A tryptophan on one strand of the flagellar assembly factor FliW was the landmark of this binding site, with several side chains of a 70-residue starting minibinder gathered around it. The structures and binding outcomes here are all predictions, with no affinity measurements behind them.

FliW target: MQTLNTRFGEIEIDPETVLTFPRGMPGFEDCTRYKLLHEEQPNPRVRWLQSLDDADLSFSLVQVEHLGLSYEVSLSDEECALIELEQAEDAVLLLLLSRPFEEGREISANTQAPVVLNIKSRKALQKTGIRADIVFRS

Starting binder: NLISEEDFLEFREGFVNLMAELREKFKSPEERERYMQIKKNVYEILEEAEPEFLEDNFEEFKEYMERRLQ

This is the structural model for those sequences.
């Protein structure tokens, strides 16, 4: 059993629960494996995304639905293939809230760069600026 | 508990940054009403994260958020 020491303590790396960003995220392309962390409670809304490739890298996050935000997000065929997304209802939209603490690195912690997570494949990508926009009416 | 007080304060700052971005996008009266509803949702999420901290420090938290969110 593999473990990792993080700011959240020692965490277990369970292959069944690893989230994969096949191309990483902008500014963090070398970090492709993450674990989603939360307090033990039903349906937690407070979560962190912990890198399994860099124990010092984590992001706080929120699901956009929990804020009452709606997005129109268009993925290209290549993007859909990258995360194996076959149906829109399999996608969950997340916003990363923390900012990078490392010099020279940037993190897209803004409304123009949601993370698209495929809940069936456990693969994700961060969608940058183009074709991701907030909508007001559901 | 997964998070410390320091982790909660970091999480709070993330929401402050998010709300600042939304404030710049939501300028019409209708958009502003939606912004205020999202702000209420943020408060609820922060209370979930550290309910004991927020209960004991509600006025300080409220004053801080109002100062930062203008």

That tryptophan, FliW's Trp48, met the binder's Leu2, Ile3 and Phe11. The binder's first helix continued across target Val62, Leu95 and Leu97, and the following loop reached target Ile134 and Phe136. The second helix ran back past target Leu69, Leu67 and Arg45.

## Variant 1: I3V

The I3V variant was predicted to leave the binder better able to bind FliW, and it became the current lead. In the binder's N-terminal loop, Ile3 had rested against target Trp48 and made a backbone hydrogen bond to target Glu39. Valine kept both and added target Phe8, although binder Leu18 lost target Leu95. The smaller branched side chain probably fitted more easily by the two aromatic rings.

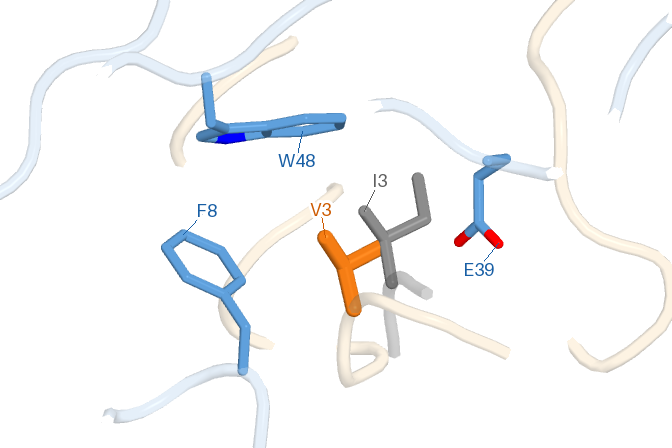
I3V with the old side chain in gray, the new one in orange, and target Phe8, Glu39 and Trp48 in blue. Only one of the repeated predictions is pictured each time, with dashes for its possible hydrogen bonds; some don't hold up in repeat predictions, and the text doesn't count them.

## Variant 2: F11N and L18W

Together, F11N and L18W sharply reduced predicted affinity. On the first helix, Phe11 had nestled among target Val46, Trp48, Ser60 and Leu97, with Leu18 also touching that leucine. The variant could not be placed reliably on FliW. A polar asparagine in a greasy pocket, an oversized tryptophan, or both could have been responsible.

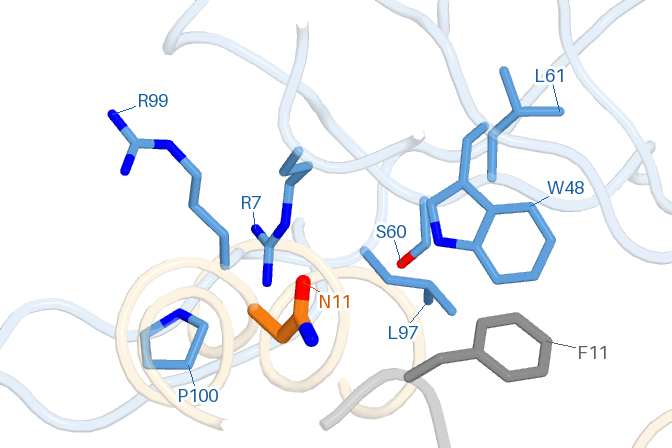
F11N laid onto the earlier pose, near target Trp48, Ser60 and Leu97.

## Variant 3: V3R and E21S

In the calculations, V3R with E21S appeared to compromise binding severely, and no dependable complex emerged. Arginine put a long, charged side chain where Val3 had met target Phe8 and Trp48. Serine may have been too short to keep the hydrogen bond from Glu21, on the first helix, to target Thr111. The two effects could not be separated.

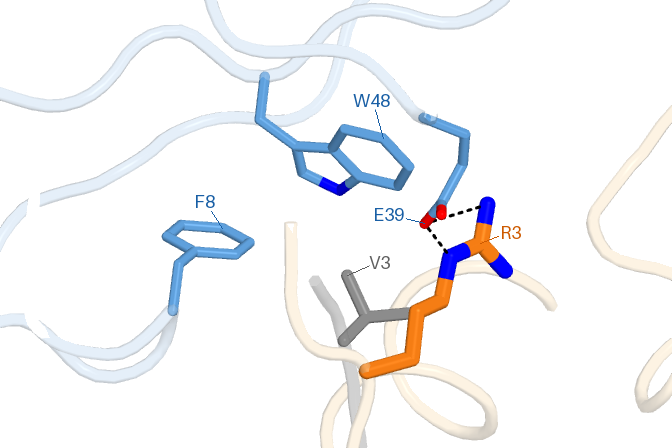
V3R beside target Phe8, Glu39 and Trp48.

## Variant 4: L18I

It seemed that L18I left computed affinity far lower. Leu18 had leaned on target Leu97, whereas isoleucine only grazed target Leu95, Leu97, Ala109 and Thr111. Binder Val3 and Arg34 also lost their packing against target Phe8 and Phe136, respectively. Isoleucine is the same size as leucine but branches nearer the backbone, so shape was the likely problem.

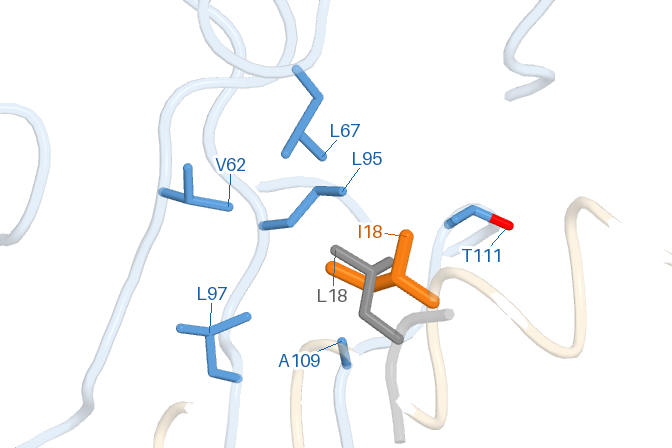
L18I among target Leu95, Leu97, Ala109 and Thr111.

## Variant 5: E21K

The modeled complex suggested that E21K greatly loosened binding relative to the current lead. Glu21 had both touched and hydrogen-bonded to target Thr111, while lysine bonded to the backbone of target Ala109 instead. Losing the threonine or reversing the charge may have outweighed that new bond, though packing also shifted elsewhere.

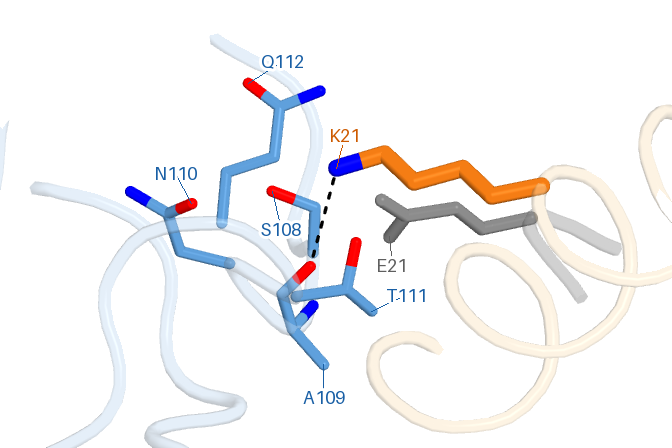
E21K near target Ala109, Asn110 and Thr111.

## Variant 6: E44D

With E44D in place, the binder was expected to bind about as before, so the mutation was not kept. Both glutamate and aspartate at this second-helix position merely brushed target Arg45. Shortening a peripheral side chain while keeping its charge apparently mattered little.

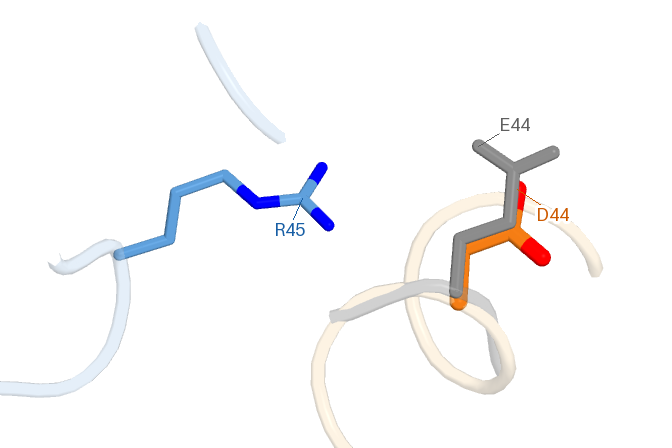
E44D next to target Arg45.

## Variant 7: I38V

The I38V variant was predicted to leave the binder far better able to bind, and the mutation joined I3V in the current lead. Ile38, on the second helix, had contacted target Leu69; valine contacted both that residue and target Phe136. Binder Leu18 also regained target Leu95, and binder Leu22 picked up target Ile134. Trimming one carbon may have let both helices settle closer to FliW.

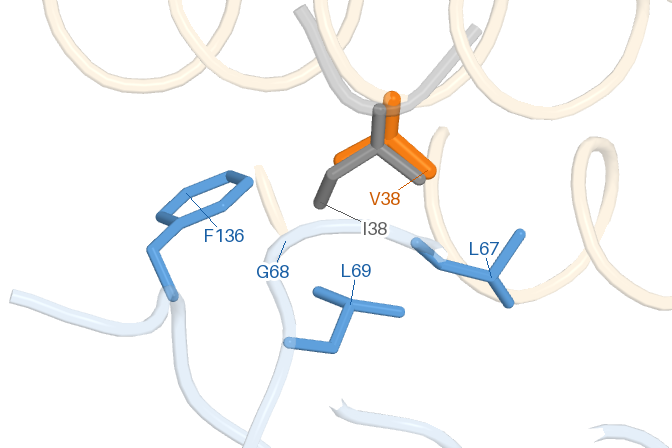
I38V with target Leu67, Gly68, Leu69 and Phe136.

## Variant 8: N41L and A49W

Combining N41L and A49W cut modeled affinity drastically, leaving no trustworthy binding arrangement. On the second helix, Asn41 had hydrogen-bonded to the backbone of target Leu67, which a leucine side chain cannot do. Ala49 had sat against target Val46, where tryptophan may not have fitted. Either mutation could have done the damage.

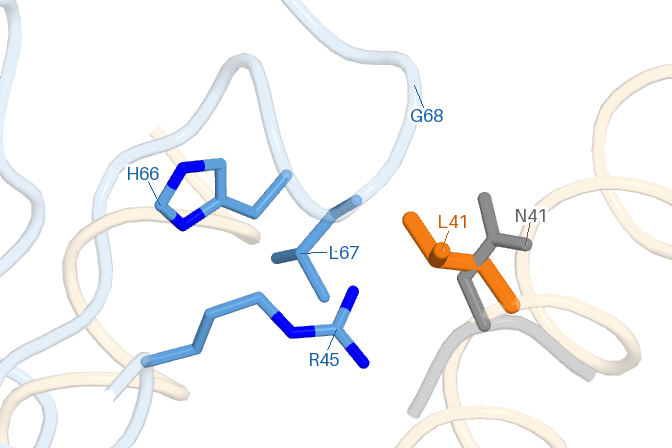
N41L laid onto the earlier pose, near target His66, Leu67 and Gly68.

## Variant 9: E13Y and R34T

According to the prediction, E13Y with R34T badly compromised binding. Glu13, on the first helix, had lacked a steady partner, and tyrosine only skimmed target Ile107. On the second helix, threonine kept Arg34's contact with target Phe136 but lost its hydrogen bond to the backbone of target Arg137. Packing by binder Leu18, Leu22 and Glu31 also diminished. The lost arginine was a plausible cause, though this pair did not isolate it.

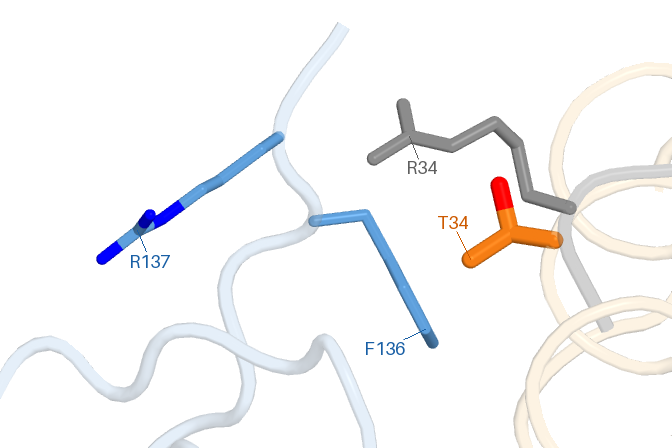
R34T beside target Phe136 and Arg137.

## Variant 10: R34E and N41I

R34E with N41I seemed to leave predicted affinity much lower. There was no reliable structure to inspect, but both mutations removed side chains that had hydrogen-bonded to FliW's backbone, at Arg137 and Leu67 respectively. Neither a glutamate nor an isoleucine side chain would normally donate such a bond, which may explain the loss.

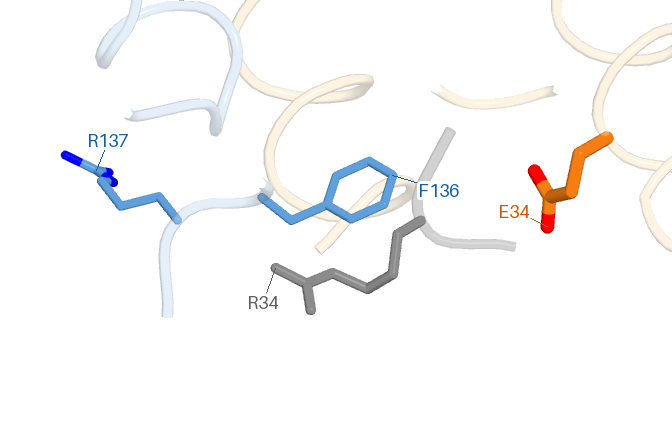
R34E laid onto the earlier pose, beside target Phe136 and Arg137.

## Variant 11: F11R

Modeling suggested that F11R alone made binding far looser than in the current lead. Phe11 had filled the pocket formed by target Val46, Trp48, Ser60, Leu61 and Leu97, and the arginine variant found no convincing placement. Burying a charge in that mostly nonpolar pocket was probably too costly.

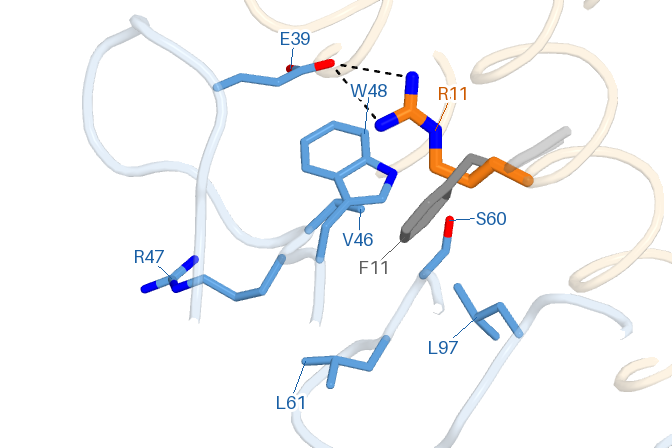
F11R among target Val46, Trp48, Ser60, Leu61 and Leu97.

## Variant 12: F26H

Once F26H was introduced, the binder was expected to hold FliW much more loosely. Phe26, in the loop between the helices, had lain against target Ile134 and Phe136; with histidine, the binder's position became uncertain. Histidine is also a ring, but a smaller and more polar one, so this patch seemed to need hydrophobic surface.

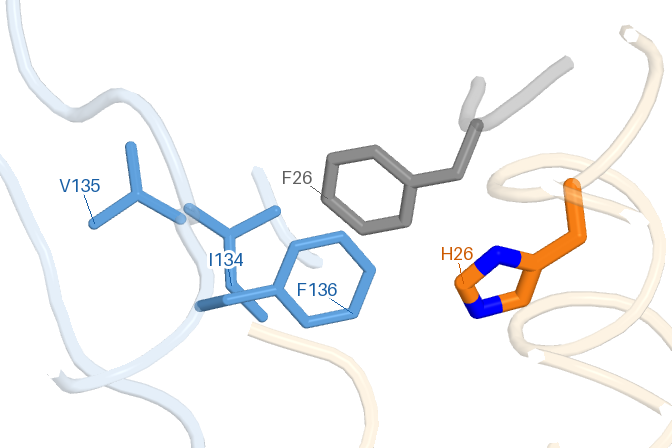
F26H laid onto the earlier pose, near target Ile134, Val135 and Phe136.

## Variant 13: L18I and K25I

The variant carrying L18I and K25I was predicted to be less able to bind. Ile18 kept target Leu95 and Leu97 and added target Thr111, but binder Phe11 lost target Leu97, and binder Arg34 lost its hydrogen bond. Late in the first helix, Ile25 gave up lysine's salt bridge to target Asp133 and scarcely reached target Ile134. The setback was milder than with L18I alone, but the current lead had changed in between, so K25I could not be called a rescue.

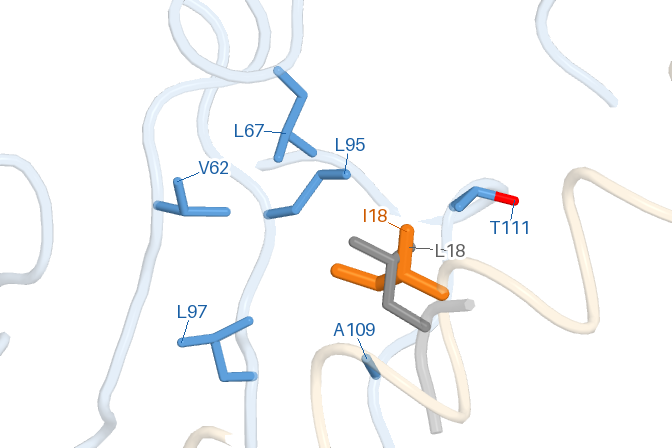
L18I with target Leu95, Leu97 and Thr111.

## Variant 14: D7L

The D7L mutation was roughly neutral for computed affinity and was not carried forward. Asp7, early in the first helix, had formed a salt bridge with target Arg7 and touched target Trp48. Leucine lay against target Arg7 and Phe8 instead, while binder Glu6 took over the salt bridge. That handover may have balanced the loss.

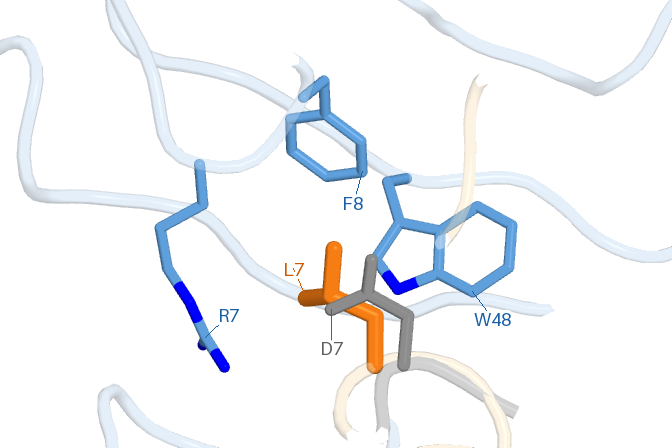
D7L near target Arg7, Phe8 and Trp48.

## Variant 15: E21Q and E48D

In the calculations, E21Q with E48D appeared to boost binding, and both entered the current lead. Glu21's contacts had all been with target Thr111. Glutamine kept a hydrogen bond there, unlike the earlier lysine, and added one to the backbone of target Ala109. On the second helix, Asp48 lost glutamate's salt bridge to target Arg45.

Elsewhere, binder Glu10 gained a salt bridge to target Arg105 and joined binder Glu13 against target Ile107, while binder Leu18 lost target Leu97. A better-seated first helix could explain the gain, but neither mutation earned the credit alone.

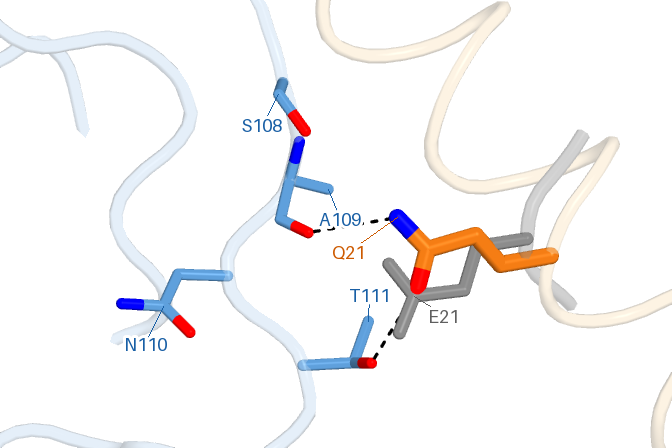
E21Q alongside target Ser108, Ala109, Asn110 and Thr111.

## Variant 16: L2F

L2F seemed to leave predicted affinity lower. In the N-terminal loop, phenylalanine kept leucine's contacts with target Phe8, Leu37 and His38 and added packing against target Glu39 and Trp48. However, binder Asp7 lost target Trp48, binder Leu18 lost target Ala109, and binder Glu10 lost its salt bridge to target Arg105. The larger ring may have gained local contact by unsettling the first helix.

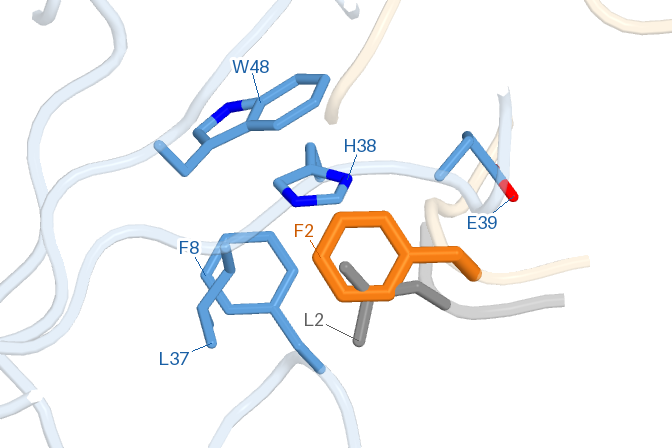
L2F among target Phe8, Leu37, His38, Glu39 and Trp48.

## Variant 17: L2F and D7M

The modeled complex suggested that L2F with D7M loosened binding against the current lead. Phe2 again made broader contact, but this time lost the backbone hydrogen bond to target Glu39. Met7 touched target Arg7 and Phe8 in place of aspartate's salt bridge, and binder Glu10 again lost target Arg105. Extra hydrophobic contact apparently did not repay the missing polar interactions.

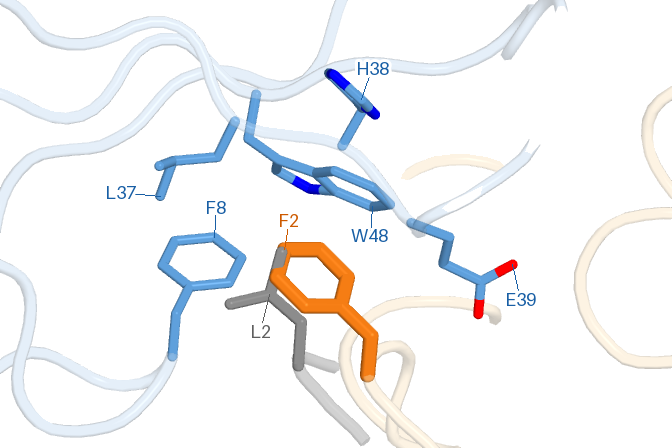
L2F with target Phe8, His38, Glu39 and Trp48.

## Variant 18: R34H

With R34H, the binder was expected to bind more loosely. Histidine stayed against target Phe136 but, like the earlier threonine, lacked arginine's hydrogen bond to the backbone of target Arg137. First-helix contacts were reshuffled too, including loss of the salt bridge to target Arg105. This single mutation supported the idea that arginine's reach mattered.

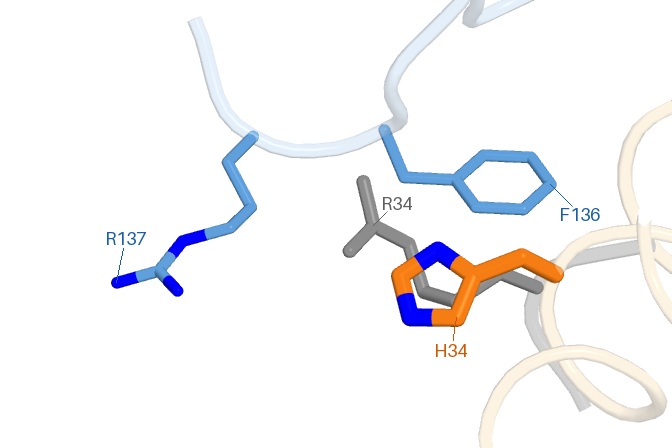
R34H beside target Phe136 and Arg137.

## Variant 19: L2F and R34H

Pairing L2F with R34H was predicted to leave the binder far less able to bind. Phe2 again widened its packing, and His34 again missed target Arg137. Binder Val3, Glu13 and Leu22 lost target Phe8, Ile107 and Ile134, respectively. Each mutation had been unfavorable alone, and their costs seemed to accumulate.

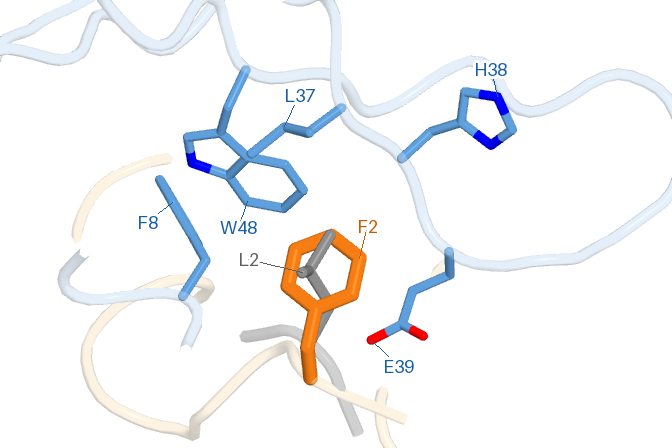
L2F near target Phe8, Leu37, His38 and Trp48.

## What the predictions favored

The best design carried I3V, E21Q, I38V and E48D, and was predicted to bind far better than the starting binder, with a confidently modeled interface.

Final binder: NLVSEEDFLEFREGFVNLMAQLREKFKSPEERERYMQVKKNVYEILEDAEPEFLEDNFEEFKEYMERRLQ

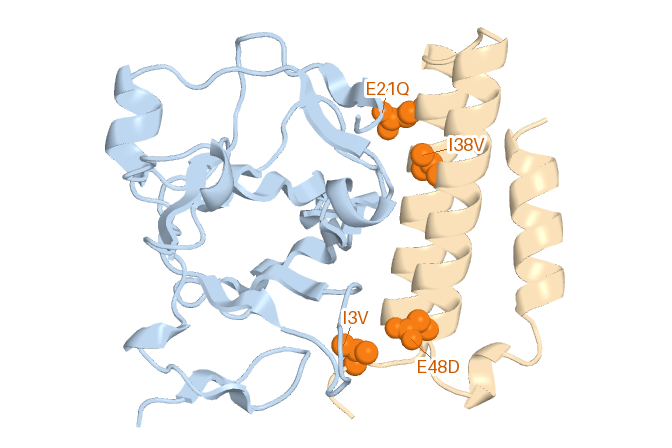
The final complex, with FliW in pale blue, the binder in pale orange, and the side chains changed by I3V, E21Q, I38V and E48D as orange spheres.

The predictions favored closely fitted hydrophobic side chains on the binder: Phe11 in the pocket by target Trp48, Leu18 by target Leu95, and Phe26 against target Phe136. Valine suited binder positions 3 and 38 better than isoleucine, and leucine suited position 2 better than phenylalanine.

Around that core, they favored polar side chains able to reach FliW's backbone. The clearest case was binder Arg34 at target Arg137. Binder Gln21, between target Ala109 and Thr111, and binder Asn41, at target Leu67, fitted the same pattern, although their support came from paired mutations. Binder position 7 tolerated leucine, and position 44 tolerated aspartate.

The binder changes to avoid, on these predictions, were arginine at 11, isoleucine at 18, lysine at 21, histidine at 26 or 34, and extra bulk at 2, where more local contact came with losses elsewhere along the interface.